# Designing an antibody Fv against a DUF1871 domain-containing protein from Eubacteriales

Target sequence: MDDRYFRIVDRCLLDWDVMQLFPGAPQDEYEAEAYAIAARLPDCRCESDVQQCLYEVFAAAFGELAPERDACKKTAERIWAEIKA

Starting design, numbered sequentially along each chain: VH: EVQLQESGPSLVKPSQTLSLTCSVTGDSDPDSSISWIRKFPGNKLEYMGYIITLGGVLYHPSLKSRISITRDTSKNQYYLQLNSVTTEDTATYYCARRNLPYWGQGTSVTVSS VL: DIVLTQSPATLSVTPGDSVSLSCRASQSIDLIIHWYQQKSHESPRLLIKYTTILISGIPSRFSGSGSGTDFTLSINSVETEDFGMYFCQQVWRAPKTFGGGTKLEIK

Structure prediction before any mutation:
Amino acid sequence: MDDRYFRIVDRCLLDWDVMQLFPGAPQDEYEAEAYAIAARLPDCRCESDVQQCLYEVFAAAFGELAPERDACKKTAERIWAEIKA
Amino acid sequence: EVQLQESGPSLVKPSQTLSLTCSVTGDSDPDSSISWIRKFPGNKLEYMGYIITLGGVLYHPSLKSRISITRDTSKNQYYLQLNSVTTEDTATYYCARRNLPYWGQGTSVTVSS
Amino acid sequence: DIVLTQSPATLSVTPGDSVSLSCRASQSIDLIIHWYQQKSHESPRLLIKYTTILISGIPSRFSGSGSGTDFTLSINSVETEDFGMYFCQQVWRAPKTFGGGTKLEIK
Repeated sequence: MDDRYFRIVDRCLLDWDVMQLFPGAPQDEYEAEAYAIAARLPDCRCESDVQQCLYEVFAAAFGELAPERDACKKTAERIWAEIKA
Repeated sequence: EVQLQESGPSLVKPSQTLSLTCSVTGDSDPDSSISWIRKFPGNKLEYMGYIITLGGVLYHPSLKSRISITRDTSKNQYYLQLNSVTTEDTATYYCARRNLPYWGQGTSVTVSS
Repeated sequence: DIVLTQSPATLSVTPGDSVSLSCRASQSIDLIIHWYQQKSHESPRLLIKYTTILISGIPSRFSGSGSGTDFTLSINSVETEDFGMYFCQQVWRAPKTFGGGTKLEIK
């Protein structure tokens, strides 16, 4: 596991807060999703791959409550830009 | 330190509704997701479902027709309602945070005539 | 549902032995598995999160490994306080599921 990838994803998910859990939730509320996404990032070749990864991880974790794929686009772009910086 | 405590009846008759309360203390803003888990005789654990901050719920498919998880935001309490219970619902019931190690102590419920 | 199969169901050991407890998933769960210990009349206690990360306060004799579908909890030199039930939990896909458990008992 790349700790840098985890830290980038975790911060982006906290800022995004797509499930609207903050400010009430503990800071590690998205930790499982961040680990799952970070583990897949080495296999991503473009922003669209990251977008699909976000979508699949949140769909797996939150089921019918999860965001649609289009809602993941901006956060995917941010993650991709930060891992390439 | 966050603490969760389950409360409710220890004995429920078949066909009745099981109602349990989870009280959360020690967290100044405990809006995180709360889960209900049960442990059957024989040590089998089942994740029943959870409720997130805005009231959305996700239930185990096998329970969806008879389970309700709700919250009273003013009391920092979470509720499990399980309708039409049978002896197979006899278990120890726990509330827990969705992604954290904090579990309640558990409450033992027997469903018996 | 993702089924987790734990083996063996019971493991009888003498204090000082080193042991490995297996958890096999019916489909890939990446690295998103937790290990719990539960003693009689107690709530489950989280030992390892995300396959390998030891929880603060848990002795370093506990370790976790694996990926995909095959996961292992290892205890190096079992102590008398370690006897009890051990459960794996996948937190990758709803509904979250637990393994059937392994009972670690004194020989």

All structures and outcomes here come from prediction, with no affinity measured.

## Around the target's acidic residues

In the starting design, our first template, heavy Asn99 hydrogen-bonds to the backbone of target Glu29, and light Asp30 forms a salt bridge with target Arg40. Following heavy p.Asn99Arg / light p.Asp30Leu, how does predicted binding compare? It is comparable, so the template stays. Heavy Arg99 pairs with target Asp28, while light Leu30 rests against target Ala36 and Arg40. Either both swaps are neutral or their effects cancel.

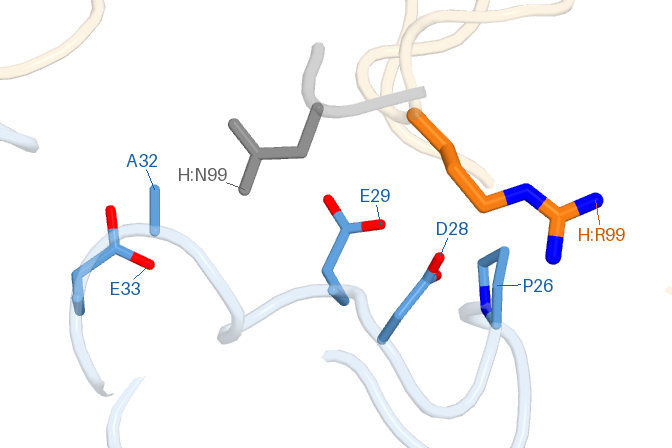
Heavy p.Asn99Arg near target Asp28, Glu29 and Glu33, with the old side chain gray, the new one orange and target residues blue. Here and below, any dashes link polar atoms that lie close in one sampled model; the description keeps to bonds found in a majority of the models.

Heavy Pro30 has no stable contact with the target. Is binding preserved, improved or reduced by heavy p.Pro30Arg? It is predicted to be preserved, and the swap is left behind. The arginine reaches target Gly24 as heavy Asp29 loses it, apparently just exchanging one contact for another.

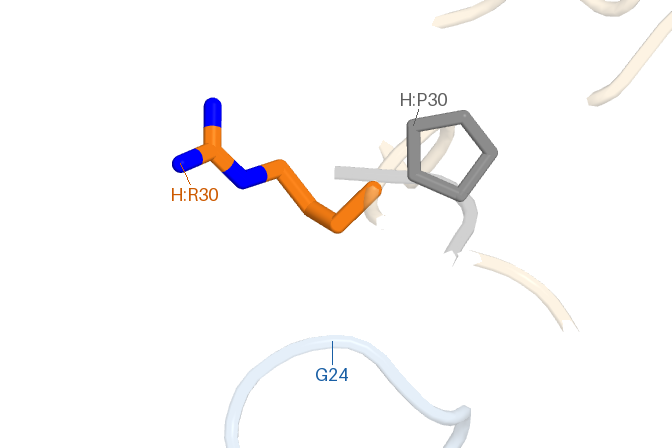
Heavy p.Pro30Arg beside target Gly24.

Light Lys49, a framework residue, makes a salt bridge with target Glu31. Is light p.Lys49His favourable or unfavourable? The prediction is unfavourable, so lysine stays. The variant cannot be placed reliably on the target, leaving its contacts unknown. Histidine is shorter and mostly uncharged, and probably cannot sustain the bridge.

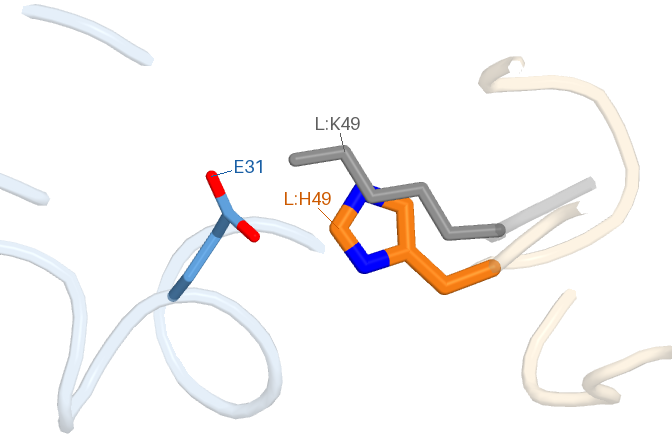
Light p.Lys49His near target Glu31, overlaid on the template's pose.

Light Ala94 shares a backbone hydrogen bond with target Ala60, while heavy Pro101 and light Lys96 have no lasting contacts. Does heavy p.Pro101Asp / light p.Ala94Thr / light p.Lys96Tyr make the binder stick better? No, predicted binding stays roughly level, and the template stands. Light Thr94 adds a hydrogen bond to target Ala60 and touches Ala61; light Tyr96 only grazes the surface. Heavy Asp101 lands near the like-charged target Asp28, and heavy Asn99 loses its hydrogen bond, possibly offsetting any gain.

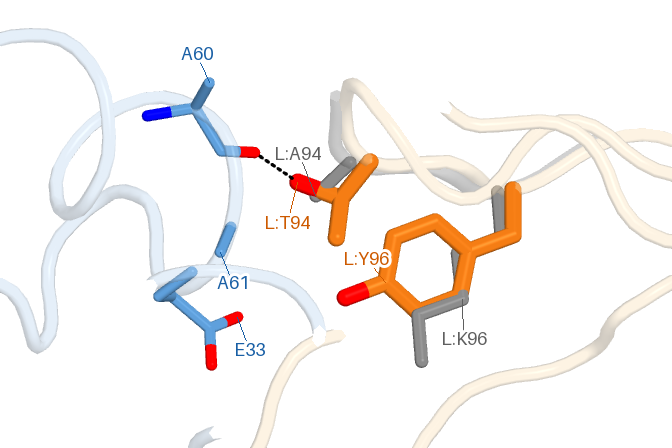
Light p.Ala94Thr / p.Lys96Tyr with target Glu33, Ala60 and Ala61.

Heavy Leu58 lies against target Phe62, heavy Asn99 bonds to target Glu29, and heavy Leu100 skims target Asp28. What is the call on heavy p.Leu58Val / p.Asn99Ala / p.Leu100Val: keep, cut or indifferent? Indifferent; computed binding is flat and nothing carries forward. Heavy Val58 meets target Phe62 and Leu65, heavy Ala99 touches target Glu29, and heavy Val100 and Arg97 engage target Asp28, the latter through a salt bridge. These may compensate for the lost hydrogen bond.

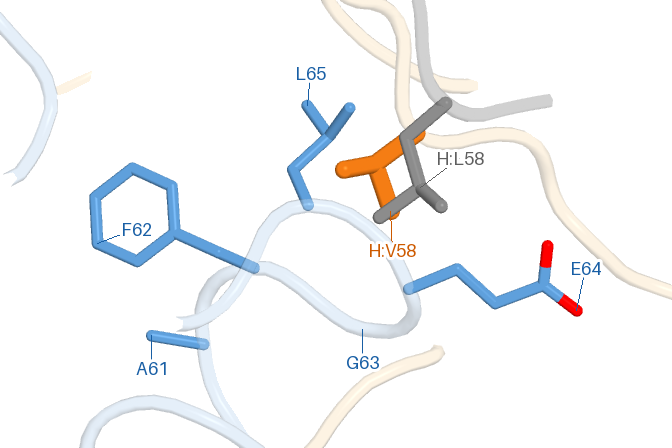
Heavy p.Leu58Val beside target Phe62 and Leu65.

## Facing target Gly24 and Ala60

Heavy Asp29 contacts target Gly24, which heavy Asp31 only brushes, and light Trp92 covers target Ala36, Arg40, Val57 and Ala60. After heavy p.Asp29Phe / heavy p.Asp31Asn / light p.Trp92Tyr, how does the variant compare? It is predicted to bind better and becomes the template. Heavy Phe29 spreads across target Gly24, Ala25 and Pro26, while heavy Asn31 remains peripheral. Light Tyr92 keeps target Ala36 and hydrogen-bonds to Arg40. An aromatic ring plausibly suits the target's small loop residues, and shedding negative charge may help against an acidic protein, but no swap can be credited alone.

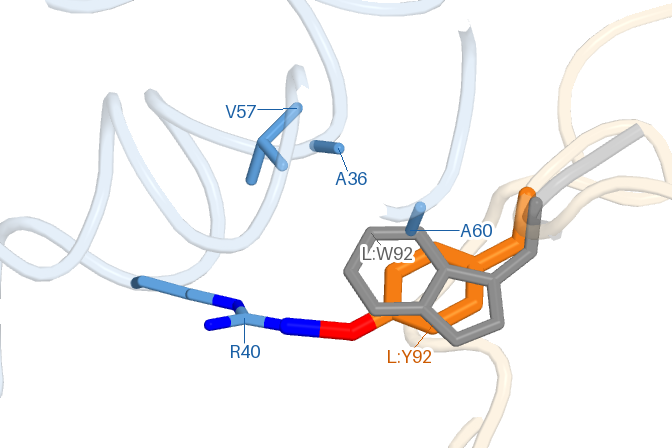
Light p.Trp92Tyr among target Ala36, Arg40, Val57 and Ala60.

Heavy Leu54 leans on target Gln20. Does heavy p.Leu54Asn preserve, improve or reduce binding? It preserves it in the model, and leucine stays. The asparagine hydrogen-bonds to the backbone of target Met19 and touches Leu21, seemingly an even trade.

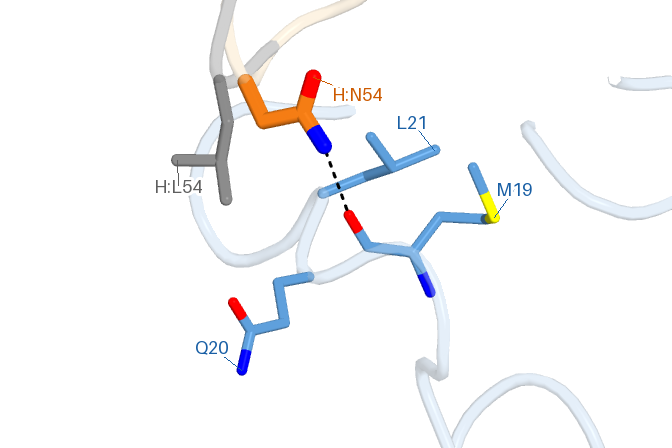
Heavy p.Leu54Asn with target Met19, Gln20 and Leu21.

Heavy Leu54 still touches target Gln20, heavy Val57 grazes target Glu64 and Leu65, and light Ala94 bonds to target Ala60. Is heavy p.Leu54Phe / heavy p.Val57Met / light p.Ala94Tyr favourable or unfavourable? Neither; it is predicted to be neutral and is set aside. Both new heavy side chains make only glancing contact, and light Tyr94 retains just the backbone bond. The extra bulk appears to find little to hold.

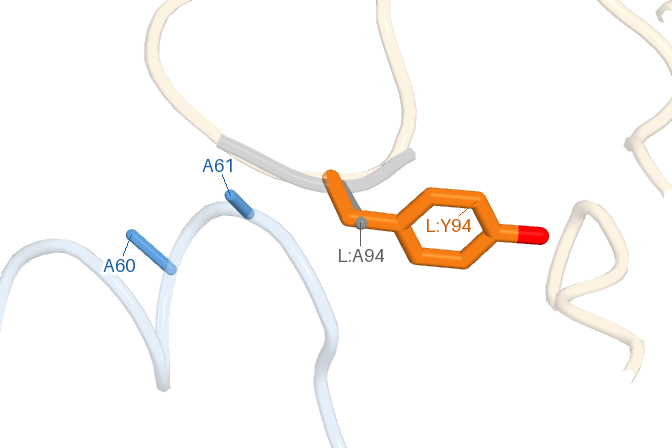
Light p.Ala94Tyr near target Ala60 and Ala61.

Light Ala94 has its backbone bond to target Ala60, and light Lys96 remains unengaged. Does light p.Ala94Thr / p.Lys96Tyr make this template stick better? Yes, predicted binding improves, and both swaps carry forward. Light Thr94 adds a second hydrogen bond to target Ala60 and contacts Ala61, whose backbone now bonds to light Tyr96. Hydroxyls seem well suited to the exposed backbone at this helix end. The pair's earlier neutral result may reflect heavy Asp101, although the template also differed.

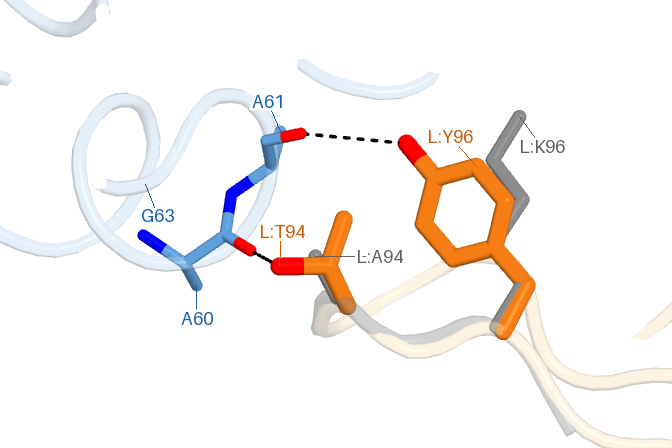
Light p.Ala94Thr / p.Lys96Tyr beside target Ala60, Ala61 and Gly63.

## The light chain along the target's helices

Light Asp30 is still paired with target Arg40. Keep, cut or indifferent on light p.Asp30Leu alone? Keep; predicted binding improves greatly, giving a new template. The leucine settles against target Ala36 and Arg40, and light Leu31 gains target Tyr35, though light Tyr92 loses its hydrogen bond to Arg40. Nonpolar packing may be worth more here than an exposed salt bridge. The benefit seems to depend on context, since none showed alongside heavy Arg99 in the starting design.

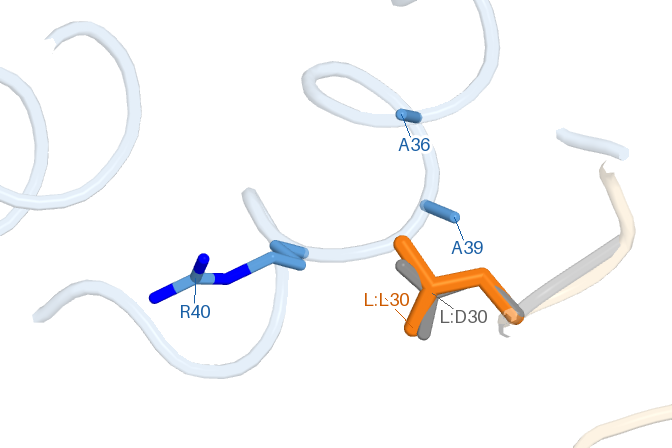
Light p.Asp30Leu with target Ala36, Ala39 and Arg40.

Heavy Arg97 skims target Pro26, and light Leu31 touches target Tyr35. Light Tyr50 lies against target Glu31, Ala32 and Tyr35, hydrogen-bonding to Glu31 and the Ala32 backbone. Following heavy p.Arg97Glu / light p.Leu31Ala / light p.Tyr50Leu, how does predicted binding compare? It is far worse, and the template stays. Light Ala31 still reaches target Tyr35, but light Leu50 loses that contact and both hydrogen bonds. Heavy Glu97 finds no partner, and heavy Ser33 and Tyr50 lose hydrogen bonds too. Removing the light tyrosine is a likely cause, though the added negative charge could contribute.

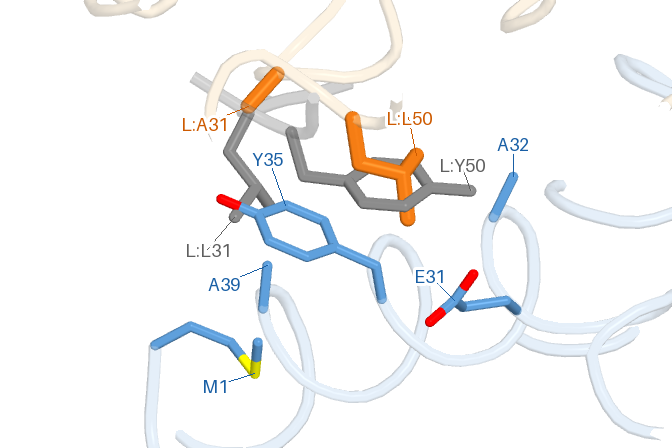
Light p.Tyr50Leu / p.Leu31Ala near target Glu31, Ala32 and Tyr35.

Light Val91 brushes target Ala32, and light Tyr92 sits on target Ala36. Is binding preserved, improved or reduced by light p.Val91Thr / p.Tyr92Trp? It is predicted to fall sharply, so both are discarded. Light Thr91 remains marginal, while light Trp92 touches target Ala36 and Val57. These contacts do not explain the drop, and either swap could be responsible.

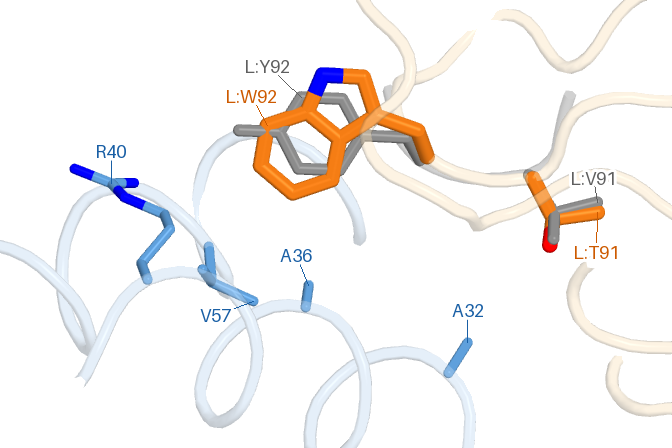
Light p.Tyr92Trp / p.Val91Thr with target Ala32, Ala36, Arg40 and Val57.

Light Arg93 rests on target Ala60. Is light p.Arg93Lys favourable or unfavourable? It looks neutral in the prediction, and arginine stays. Lysine makes the same contact, suggesting that either long side chain serves.

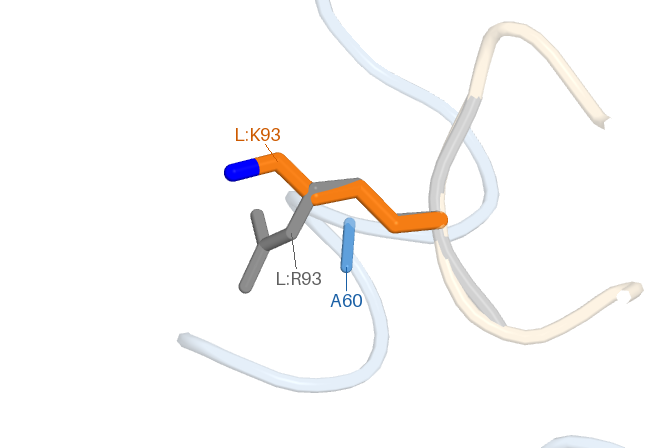
Light p.Arg93Lys beside target Ala60.

## The heavy chain against the target's loops

Heavy Val57 lies just within reach of target Leu65. Does heavy p.Val57Tyr make the binder stick better? No, modelled binding stays about where it was, as does the template. Tyrosine also only grazes target Leu65, much as methionine did, so this position probably sits at the rim.

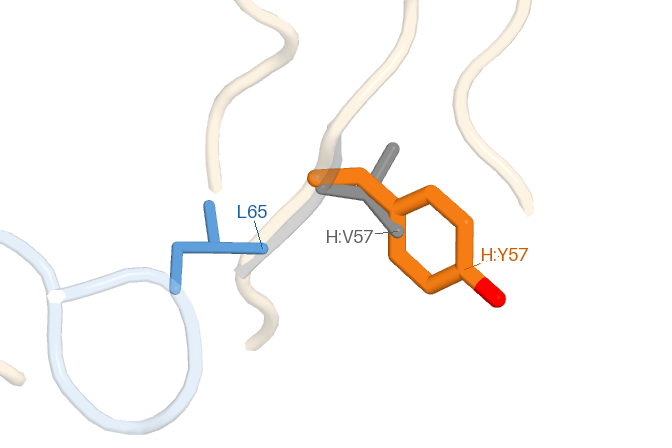
Heavy p.Val57Tyr near target Leu65.

Heavy Leu58 contacts target Phe62 and Gly63, heavy Arg97 skims target Pro26, and light Tyr92 touches target Ala36. What is the call on heavy p.Leu58Lys / heavy p.Arg97Met / light p.Tyr92Leu? Cut; predicted binding worsens greatly. Heavy Lys58 and light Leu92 make only faint contact, and heavy Met97 has no steady partner. The salt bridge from heavy Lys64 to target Glu64 disappears, along with light Tyr96's hydrogen bond. A charge may fit poorly beside target Phe62, but the three effects cannot be separated.

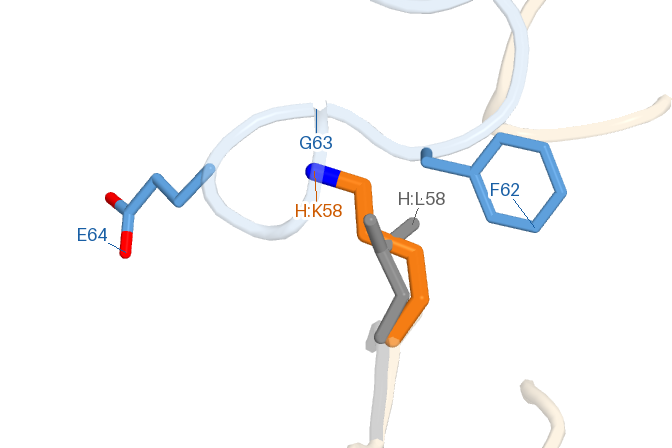
Heavy p.Leu58Lys with target Phe62, Gly63 and Glu64.

Heavy Thr53 touches target Leu21. With heavy p.Thr53Ser, how does the variant compare? It is expected to bind comparably and is not adopted. Serine keeps the contact, so threonine's methyl group seems dispensable.

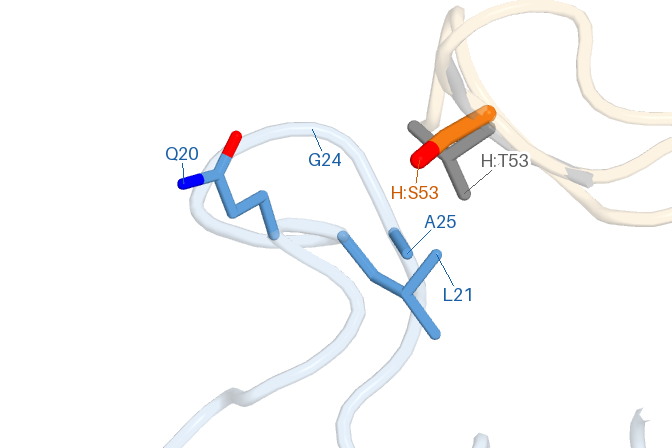
Heavy p.Thr53Ser near target Gln20, Leu21, Gly24 and Ala25.

Heavy Ser32 grazes target Gly24, Ala25, Pro26 and Glu29, while heavy Thr53 and Leu54 touch target Leu21 and Gln20 respectively. Is binding preserved, improved or reduced by heavy p.Ser32Ala / p.Thr53Gly / p.Leu54Asn? The prediction is improved, making this the template. Heavy Ala32 meets target Pro26, heavy Gly53 only skims target Leu21, and heavy Asn54 bonds to the backbone of target Met19. Nearby, heavy Pro30 gains target Gly24, and heavy Asn31 bonds to the backbone of target Leu21. Smaller residues may let the loops nest more closely; heavy Asn54 alone was neutral earlier.

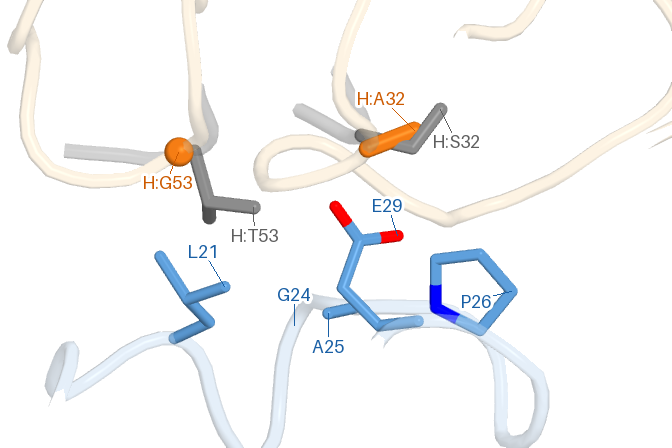
Heavy p.Ser32Ala / p.Thr53Gly beside target Leu21, Gly24, Ala25, Pro26 and Glu29.

Heavy Phe29 spans target Gly24 to Pro26, and heavy Ala32 touches that proline. Is heavy p.Phe29Tyr / p.Ala32Ser favourable or unfavourable? Neither, by prediction, and the template stands. Heavy Tyr29 covers the same residues, while heavy Ser32 makes lighter contact. Either ring seems to fit, and the alanine is unlikely to explain the previous gain by itself.

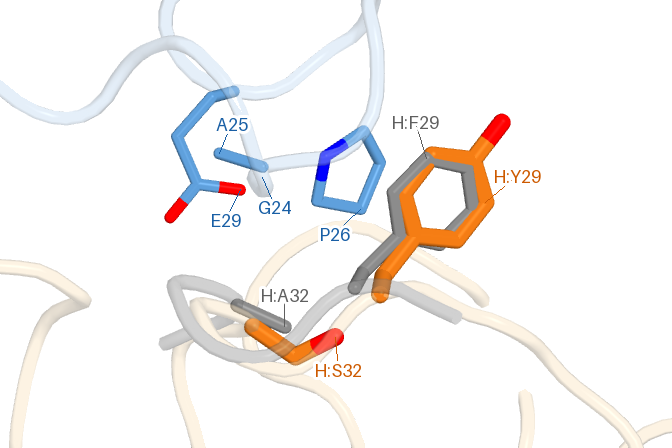
Heavy p.Phe29Tyr / p.Ala32Ser with target Gly24, Ala25, Pro26 and Glu29.

## The whole interface

The best design carries heavy p.Asp29Phe / p.Asp31Asn / p.Ser32Ala / p.Thr53Gly / p.Leu54Asn and light p.Asp30Leu / p.Trp92Tyr / p.Ala94Thr / p.Lys96Tyr. It has a confidently modelled interface and is predicted to bind far better than the start.

Its sequence: VH: EVQLQESGPSLVKPSQTLSLTCSVTGDSFPNASISWIRKFPGNKLEYMGYIIGNGGVLYHPSLKSRISITRDTSKNQYYLQLNSVTTEDTATYYCARRNLPYWGQGTSVTVSS VL: DIVLTQSPATLSVTPGDSVSLSCRASQSILLIIHWYQQKSHESPRLLIKYTTILISGIPSRFSGSGSGTDFTLSINSVETEDFGMYFCQQVYRTPYTFGGGTKLEIK

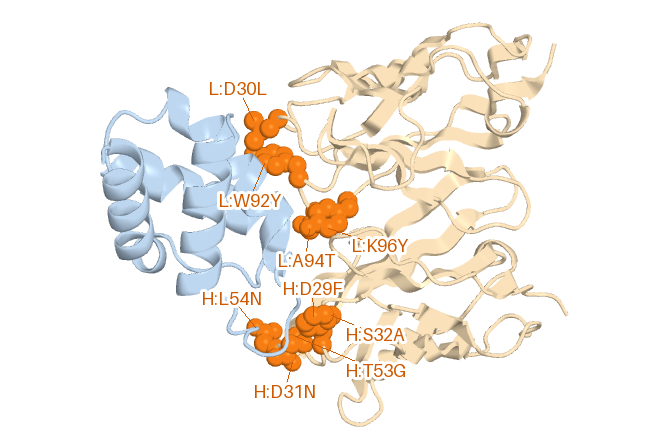
The final complex, with the target pale blue, the binder pale orange and side chains that differ from the start as orange spheres.

Along the target helix bearing Ala36 and Arg40, the predictions favor leucine at light 30, the clearest gain from a single swap, with tyrosines at light 50 and 92. They favor lysine at light 49 opposite target Glu31. Heavy Arg98, never varied, pairs with target Glu29 and Glu33.

At target Ala60 and Ala61, they favor the hydroxyl-bearing pair of light Thr94 and Tyr96, with a nonpolar heavy 58 against target Phe62. For the target loop from Met19 to Pro26, they favor an aromatic heavy 29, a small heavy 53, and asparagines at heavy 31 and 54 that bond to backbone, all supported as combinations.

Extra bulk at heavy 54 or 57 brings no predicted benefit. The predictions argue against histidine at light 49 and, less specifically, against the combinations that replace light Tyr50, light Tyr92 or heavy Arg97, or put a charge at heavy 58.